The target is the symmetrical bis(5'-nucleosyl)-tetraphosphatase of Ferroacidibacillus organovorans.

Target sequence: MMEEIKKRVKARLSPHRFAHVEGVAKTAVKLAAIHGIDEKRAELAAWLHDYYREDSRESLVHLAEEVAFVIGEQPTPLLHGPLMAARLSLDFGIDDSEVREAIAVHTIGDPAMGPVAQVLFVADLIEPGRTFASARPVRAVAERDLARAVAMTADATIEHLLSAHLPIAKETVALRNLIWKRIDETT

The starting design is a 68-residue minibinder: MTELEYAFRRWLKYQEDFPTLSERMDALFMLIMKAKKFVKEGKYGKAMEELLEEMEEVFEELDLADFQ

The predicted pose of the binder on its target:
């Protein structure tokens, strides 16, 4: 199953995007192992999270119609995760709810997201192929404190959106507020 | 060496002609991979190392834009 998934991902994505997905998968498995989280689910979610990342909006609309997934006014970059999650059963025969959740929320996060989703959320930022500076502080923390890494990843996302004058999802804000509150209560 | 540097300078000049950020990134990524191979093989000396560094600096900006 995994080898067939890797082959299908390679065939769909550009070389650069495929290299990113490989990096996320390796990072997600490593983080999952360190934090006692399901490595197989983390790997599966990581390999599939960007499957539709390079599709045009027109392609995404067609794919959404096949599964009655509703596309609203969200920007195109925010559609690929939720759409892949909605199509997991149809495209890959996968019914695992933790894998579906992780893929669905990987771009914006969710304050209630479970451990597999947390691992993927962080891995997408810190995989070795990410070159920008704001990944570095999160890499320094991720192996020892996953919760802090999640909050820092959400903060890094917000910083990028602010600097680019792009919309900030309420889920991302709620996630970082919740985790920093928990951290403050335990320290 | 001159072919790879020429390709990078053309990419810099015309990068906004690519339809998407992903296509721009992939084109530069391929040039970077070629430069890394030459560096590993010891070809073209310091000039190739400097070209690679310049390409990686430009790639960092695209990578940040992609991270949404």
């Amino acid at each position: 199953m995994m080898e067939e998934i890797k082959k299908r991902v390679k065939a769909r994505l550009s070389p650069h995007r495929f290299a990113h997905v490989e990096g996320v998968a390796k990072t997600a498995v490593k983080l999952a192992a360190i934090h006692g989280i399901d490595e197989k689910r983390a790997e599966l979610a990581a390999w599939l999270h960007d499957y539709y990342r390079e599709d045009s909006r027109e392609s995404l609309v067609h794919l959404a119609e096949e599964v009655a997934f509703v596309i609203g006014e969200q920007p195109t970059p925010l559609l690929h995760g939720p759409l892949m999650a909605a199509r997991l059963s149809l495209d890959f025969g996968i019914d695992d709810s933790e894998v579906r959740e992780a893929i669905a929320v990987h771009t914006i996060g969710d304050p209630a997201m479970g451990p597999v989703a947390q691992v993927l959320f962080v891995a997408d930022l810190i995989e070795p192929g990410r070159t920008f500076a704001s990944a570095r502080p999160v890499r320094a923390v991720a192996e020892r404190d996953l919760a802090r890494a999640v909050a820092m990843t959400a903060d890094a996302t917000i910083e990028h959106l602010l600097s680019a004058h792009l919309p900030i999802a309420k889920e991302t804000v709620a996630l970082r507020n919740l985790i920093w509150k928990r951290i403050d209560e335990t320290t | 060496m001159t072919e790879l540097e020429y390709a990078f300078r053309r990419w810099l000049k015309y990068q906004e002609d690519f339809p998407t950020l992903s296509e721009r990134m992939d084109a530069l990524f391929m040039l970077i991979m070629k430069a890394k191979k030459f560096v590993k093989e010891g070809k073209y000396g310091k000039a190739m190392e400097e070209l690679l560094e310049e390409m990686e600096e430009v790639f960092e900006e695209l990578d940040l834009a992609d991270f949404q």

The site spans target helices and loops. It includes a patch around P15 and H16, the charged residues R17, R53, E54 and R130, and a largely nonpolar surface around L125, F132 and H160. All structures here are modeled, so every effect on binding is a prediction, not a measurement. Each variant is made from the current lead, the best design so far, and compared with it. Swaps always refer to binder residues.

What does F29I/E60G/L64A do? Binder F29 rests on target P15, H16 and A19, E60 on T131 and F132, and L64 on F132 and H160. The variant ranks lower and has no reliable pose. Shrinking all three side chains may remove too much packing, but no single swap can be blamed.

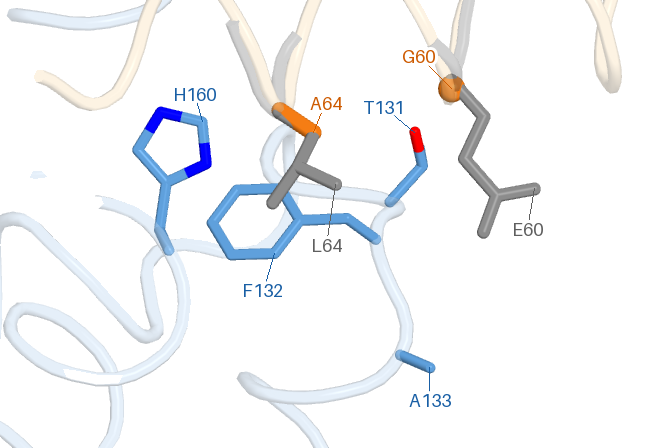
L64A and E60G are shown near target T131, F132 and H160, with old side chains gray, new ones orange and target residues blue. These views use one predicted model apiece and draw its polar contacts as dashes; only those that persist from model to model count as bonds in the text.

How does D26Q/L64T fare? Binder D26 touches target S14 and H16 and hydrogen-bonds to the H16 backbone, while L64 meets target F132 and H160. The pair underperforms in silico and cannot be placed with confidence. Either contact patch could be disturbed.

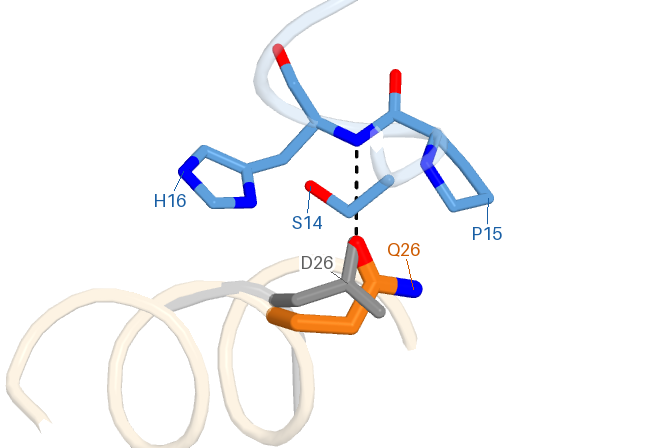
D26Q is shown beside target S14, P15 and H16.

What about D26L alone, at that same hydrogen bond to target H16? It is predicted to diminish binding, and its pose is uncertain. Leucine's side chain cannot accept a hydrogen bond and glutamine's is longer and neutral, so a short carboxylate may suit this spot.

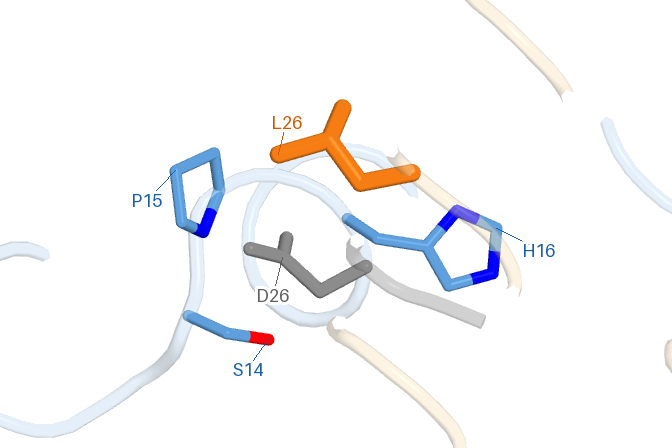
D26L is shown with target S14, P15 and H16.

Does F18E matter, at a binder loop position with no steady target contact? The variant ranks far lower, without a dependable pose. Interface contacts do not explain this, though the phenylalanine may support the binder's own fold.

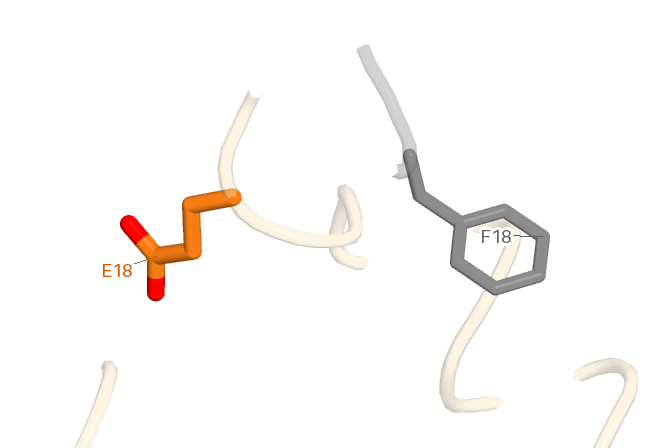
F18E is overlaid on the earlier design's pose, with no target residue close enough to draw.

What happens with L64H, where the leucine lies against target F132 and H160? This variant outperforms the start in silico and becomes the current lead. Histidine keeps both neighbors and its backbone hydrogen-bonds to H160, while binder S22 gains a hydrogen bond to target E54. Since neither bond uses the new ring, a small change in seating may explain the gain.

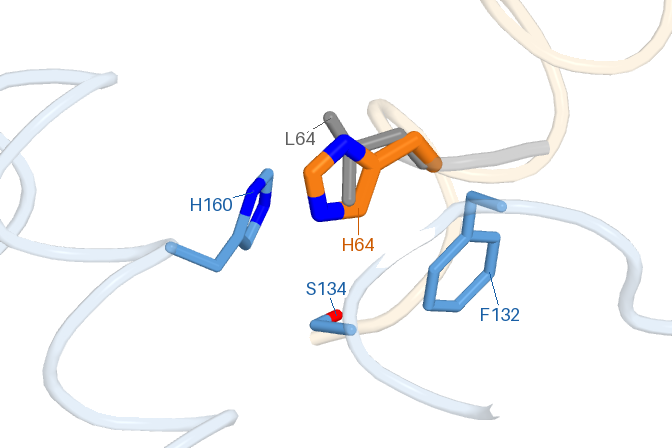
L64H is shown with target F132, S134 and H160.

How does F59L/D63W/F67Y compare? Binder F59 touches target H16, D63 forms a salt bridge with R130 and touches F132, and F67 nestles among L125, F132, T157 and H160. Predicted binding falls sharply, and no trustworthy pose emerges. Trading a salt bridge for a bulky indole is a plausible cause, though it is not tested separately.

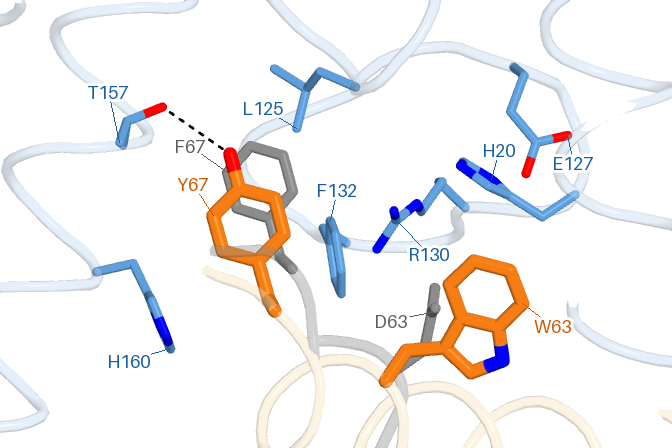
F67Y and D63W are shown near target L125, R130, F132 and H160.

What follows from S22I, given that the serine touches and hydrogen-bonds to target E54? The variant ranks lower. Isoleucine still touches E54, but the bond is gone, a likely cost of losing the hydroxyl. Elsewhere, binder E60 gains a hydrogen bond to the target A133 backbone, and binder D26 loses target S14.

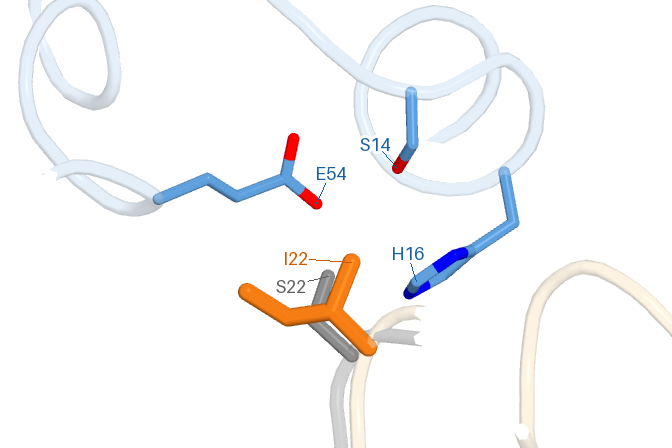
S22I is shown with target S14, H16 and E54.

And S22L, replacing the same partner of target E54? It underperforms in silico. Leucine likewise touches E54 without bonding, and binder D26 again loses target S14. Two differently branched side chains give the same result, suggesting a preference for something small and polar.

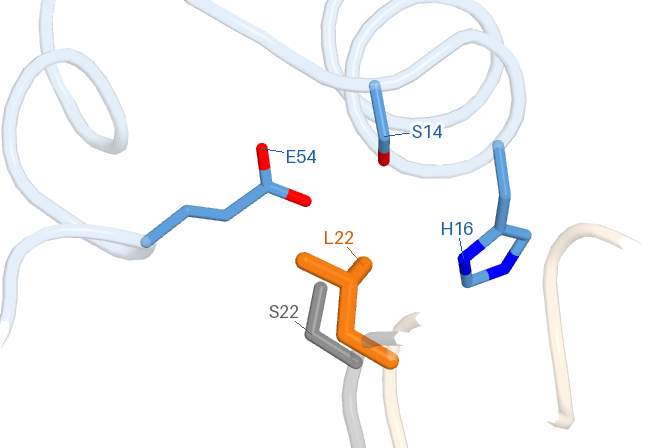
S22L is shown with target S14, H16 and E54.

What is the effect of M30F/F67R? Binder M30 leans on target P15, and F67 on L125, F132, T157 and H160. The pair is predicted to diminish binding. F30 finds no steady contact, while R67 touches target F132 and hydrogen-bonds to T157 but sits near the positive R130. Contacts also shift elsewhere, with binder Q68 trading target L78 for L166. Charge repulsion or lost packing could be responsible.

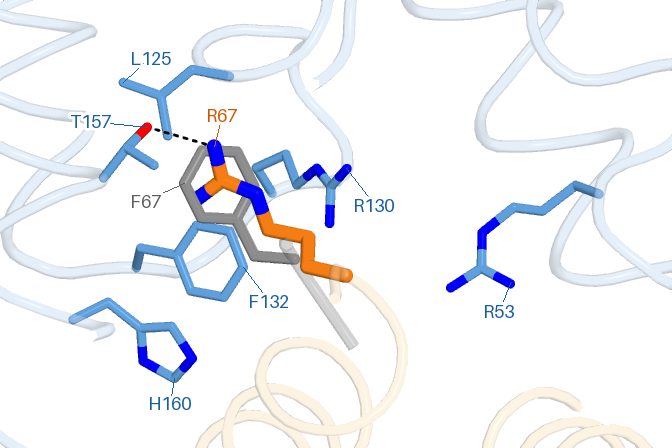
F67R is shown among target L125, R130, F132, T157 and H160.

Where does S22I/F59Y land? Binder S22 bonds to target E54, and F59 rests against target H16. It ranks below the current lead. I22 touches H16 and E54 without the hydrogen bond, and Y59 only grazes H16. Because S22I underperforms alone, the tyrosine's share is unclear.

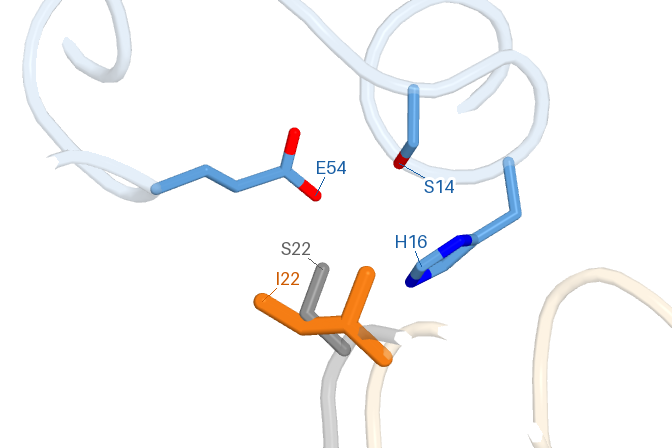
S22I is shown beside target S14, H16 and E54.

What does F59I/D66E bring? Binder F59 contacts target H16, while D66 forms salt bridges with target R17 and R53 and also bonds to R53 through its own backbone. The variant underperforms by a wide margin in silico, with its placement unresolved. Glutamate keeps the charge, so its extra length, the loss of the ring at 59, or both may be at fault.

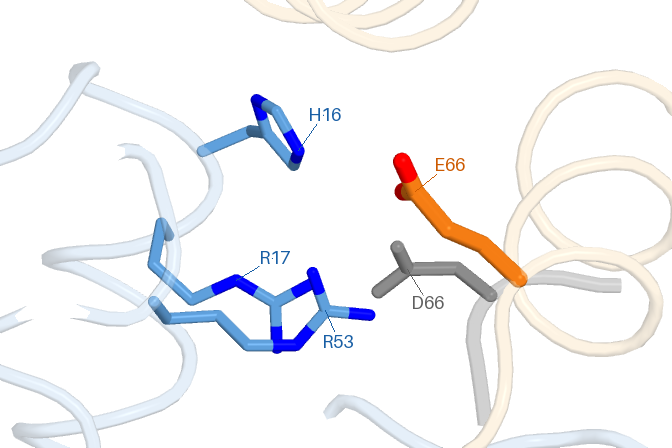
D66E is shown with target H16, R17 and R53.

How does M30F/E60G perform? Binder M30 sits against target P15, and E60 against T131 and F132. The pair is predicted to boost binding greatly and becomes the current lead. F30 keeps the P15 contact, and the backbones of binder G60 and E56 hydrogen-bond to target T131. Binder D26 adds a bond to target H16, although some packing is lost, including binder F67 on target H160. Glycine may let the helix approach the target loop more closely. Neither swap is isolated, however, and each also appears in a lower-ranking combination.

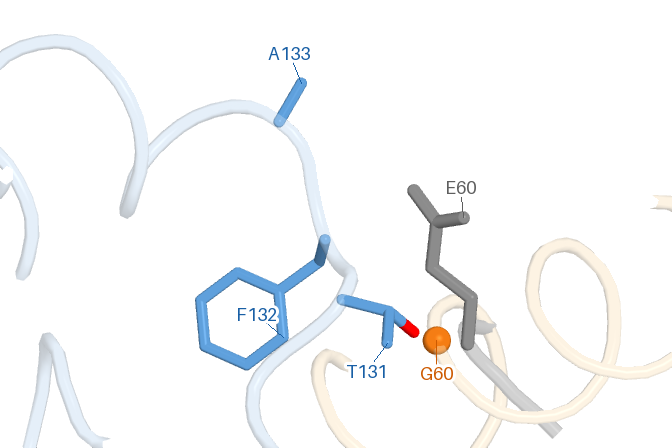
E60G is shown beside target T131, F132 and A133.

What comes of E16D/G60E/Q68W? Binder E16 has no steady target contact, and the G60 backbone bonds to target T131. Binder Q68 touches target L78, T107 and L161, with a backbone bond to R53. This variant ranks far lower. D16 stays off the interface, and W68 adds target L166 but loses the R53 bond. E60 lies against T131 and F132 again, and the backbone bonds from binder positions 56 and 60 vanish. That fits the idea that glycine allows a close approach, without proving it.

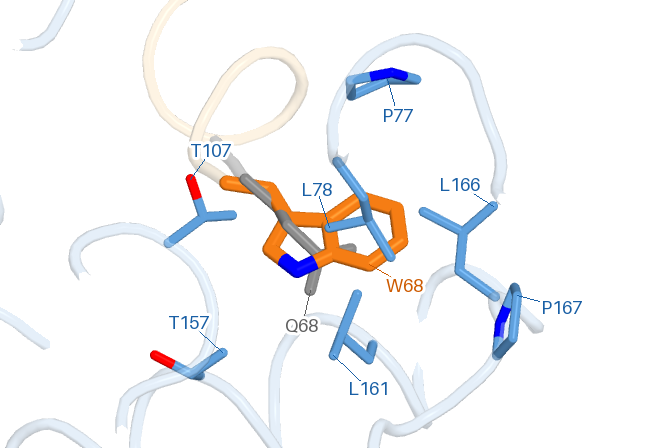
Q68W is shown near target L78, T107, L161 and L166.

What about H64L/F67R/Q68V? Binder H64 touches target F132 and H160, F67 touches L125, R130, F132 and T157, and both backbones bond to H160. Binder Q68 meets target R53, L78, T107 and L161. The variant ranks higher and takes over as the current lead. L64 keeps the histidine's contacts, so the H160 bond does not require that ring. R67 keeps F132 and its backbone bond despite lying near R130, and V68 settles on target P77 and L78. Valine's nonpolar fit may offset the repulsion, but the contacts do not clearly explain the gain.

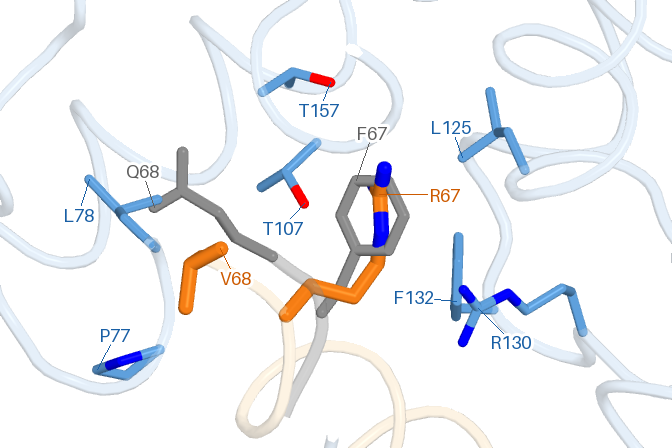
F67R and Q68V are shown with target P77, L78, R130 and F132.

Does K13E, a charge reversal at a first-helix position with no steady target contact, make a difference? The ranking is about the same, so the swap is not kept. Glutamate makes no steady contact either, which probably explains the indifference.

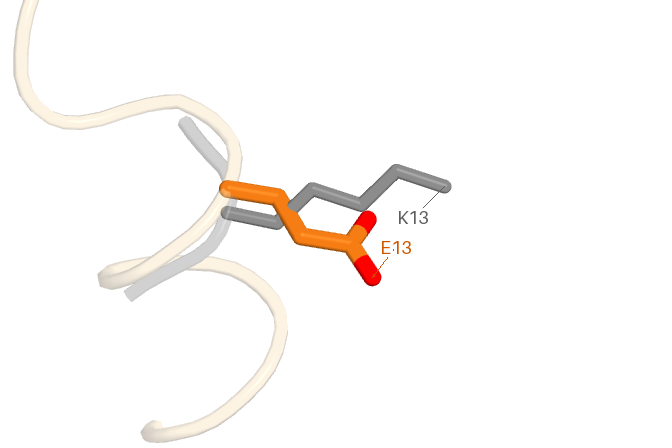
K13E is shown with no target residue near enough to draw.

How about T2S, in a binder loop where the threonine has no lasting target contact? Predicted binding is essentially unchanged, and the current lead stays. Serine also remains off the interface, so the lost methyl group probably matters little.

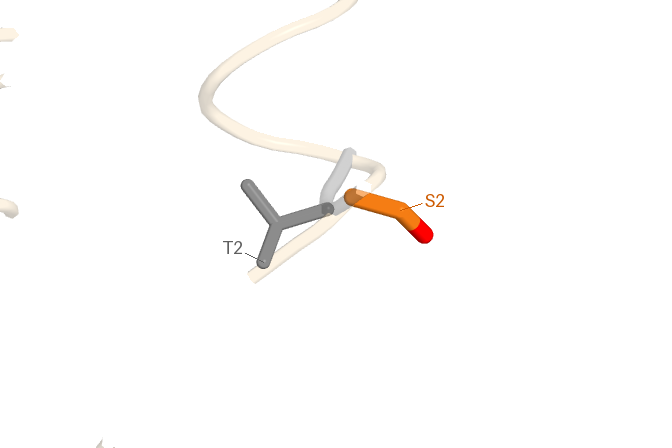
T2S is shown with no target residue in drawing range.

What does D26E/F29Y do? Binder D26 touches target P15 and hydrogen-bonds to both the backbone and side chain of H16, while F29 covers P15, H16 and A19. The pair is predicted to diminish binding greatly and yields no reliable pose. A longer acid or an added hydroxyl may crowd this patch, but their effects cannot be separated.

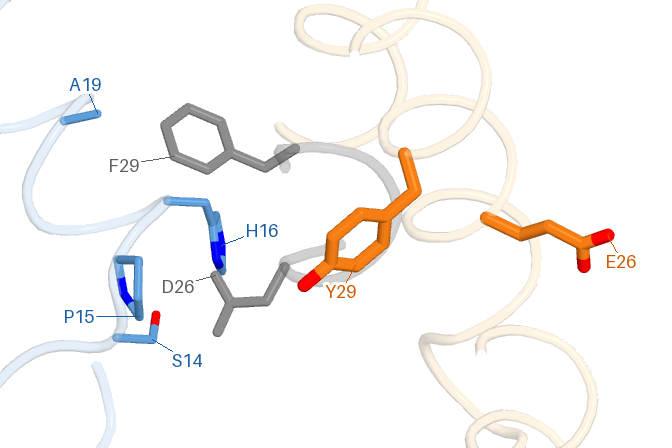
D26E and F29Y are overlaid on the earlier design's pose beside target S14, P15, H16 and A19.

The best design overall carries M30F/E60G/F67R/Q68V, with position 64 back to leucine. It ranks far higher than the start, and its predicted interface is confident.

Final sequence: MTELEYAFRRWLKYQEDFPTLSERMDALFFLIMKAKKFVKEGKYGKAMEELLEEMEEVFGELDLADRV

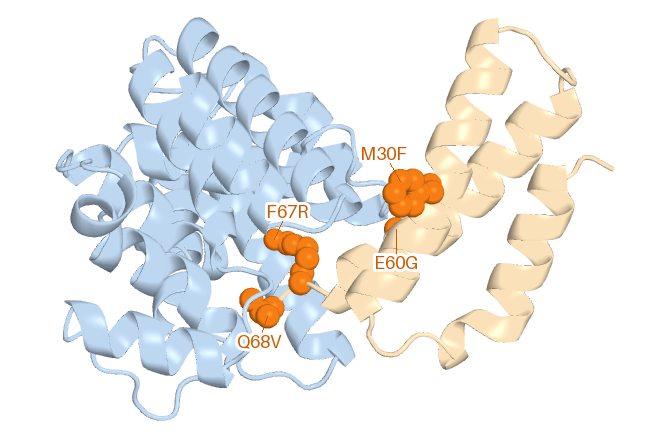
The whole final complex is shown with the target pale blue, the binder pale orange and side chains that differ from the start as orange spheres.

The predictions favor a binder that surrounds target P15 and H16 with the nonpolar M25, F29, F30 and F59, and bonds to H16 through the short acid D26. They favor a small hydroxyl at binder position 22 for target E54, and retain aspartates at 63 and 66 to pair with target R130, R17 and R53. Glycine at 60, together with F30, appears to suit backbone bonding to target T131. Leucine or histidine at 64 can cover target F132 and H160, while R67 and the small nonpolar V68 are supported only as part of a combination.

The same predictions argue against branched nonpolar residues at binder position 22, leucine at 26 and glutamate in place of F18. They also discourage replacing F29, F59, D63 or D66, although that evidence comes only from combined swaps.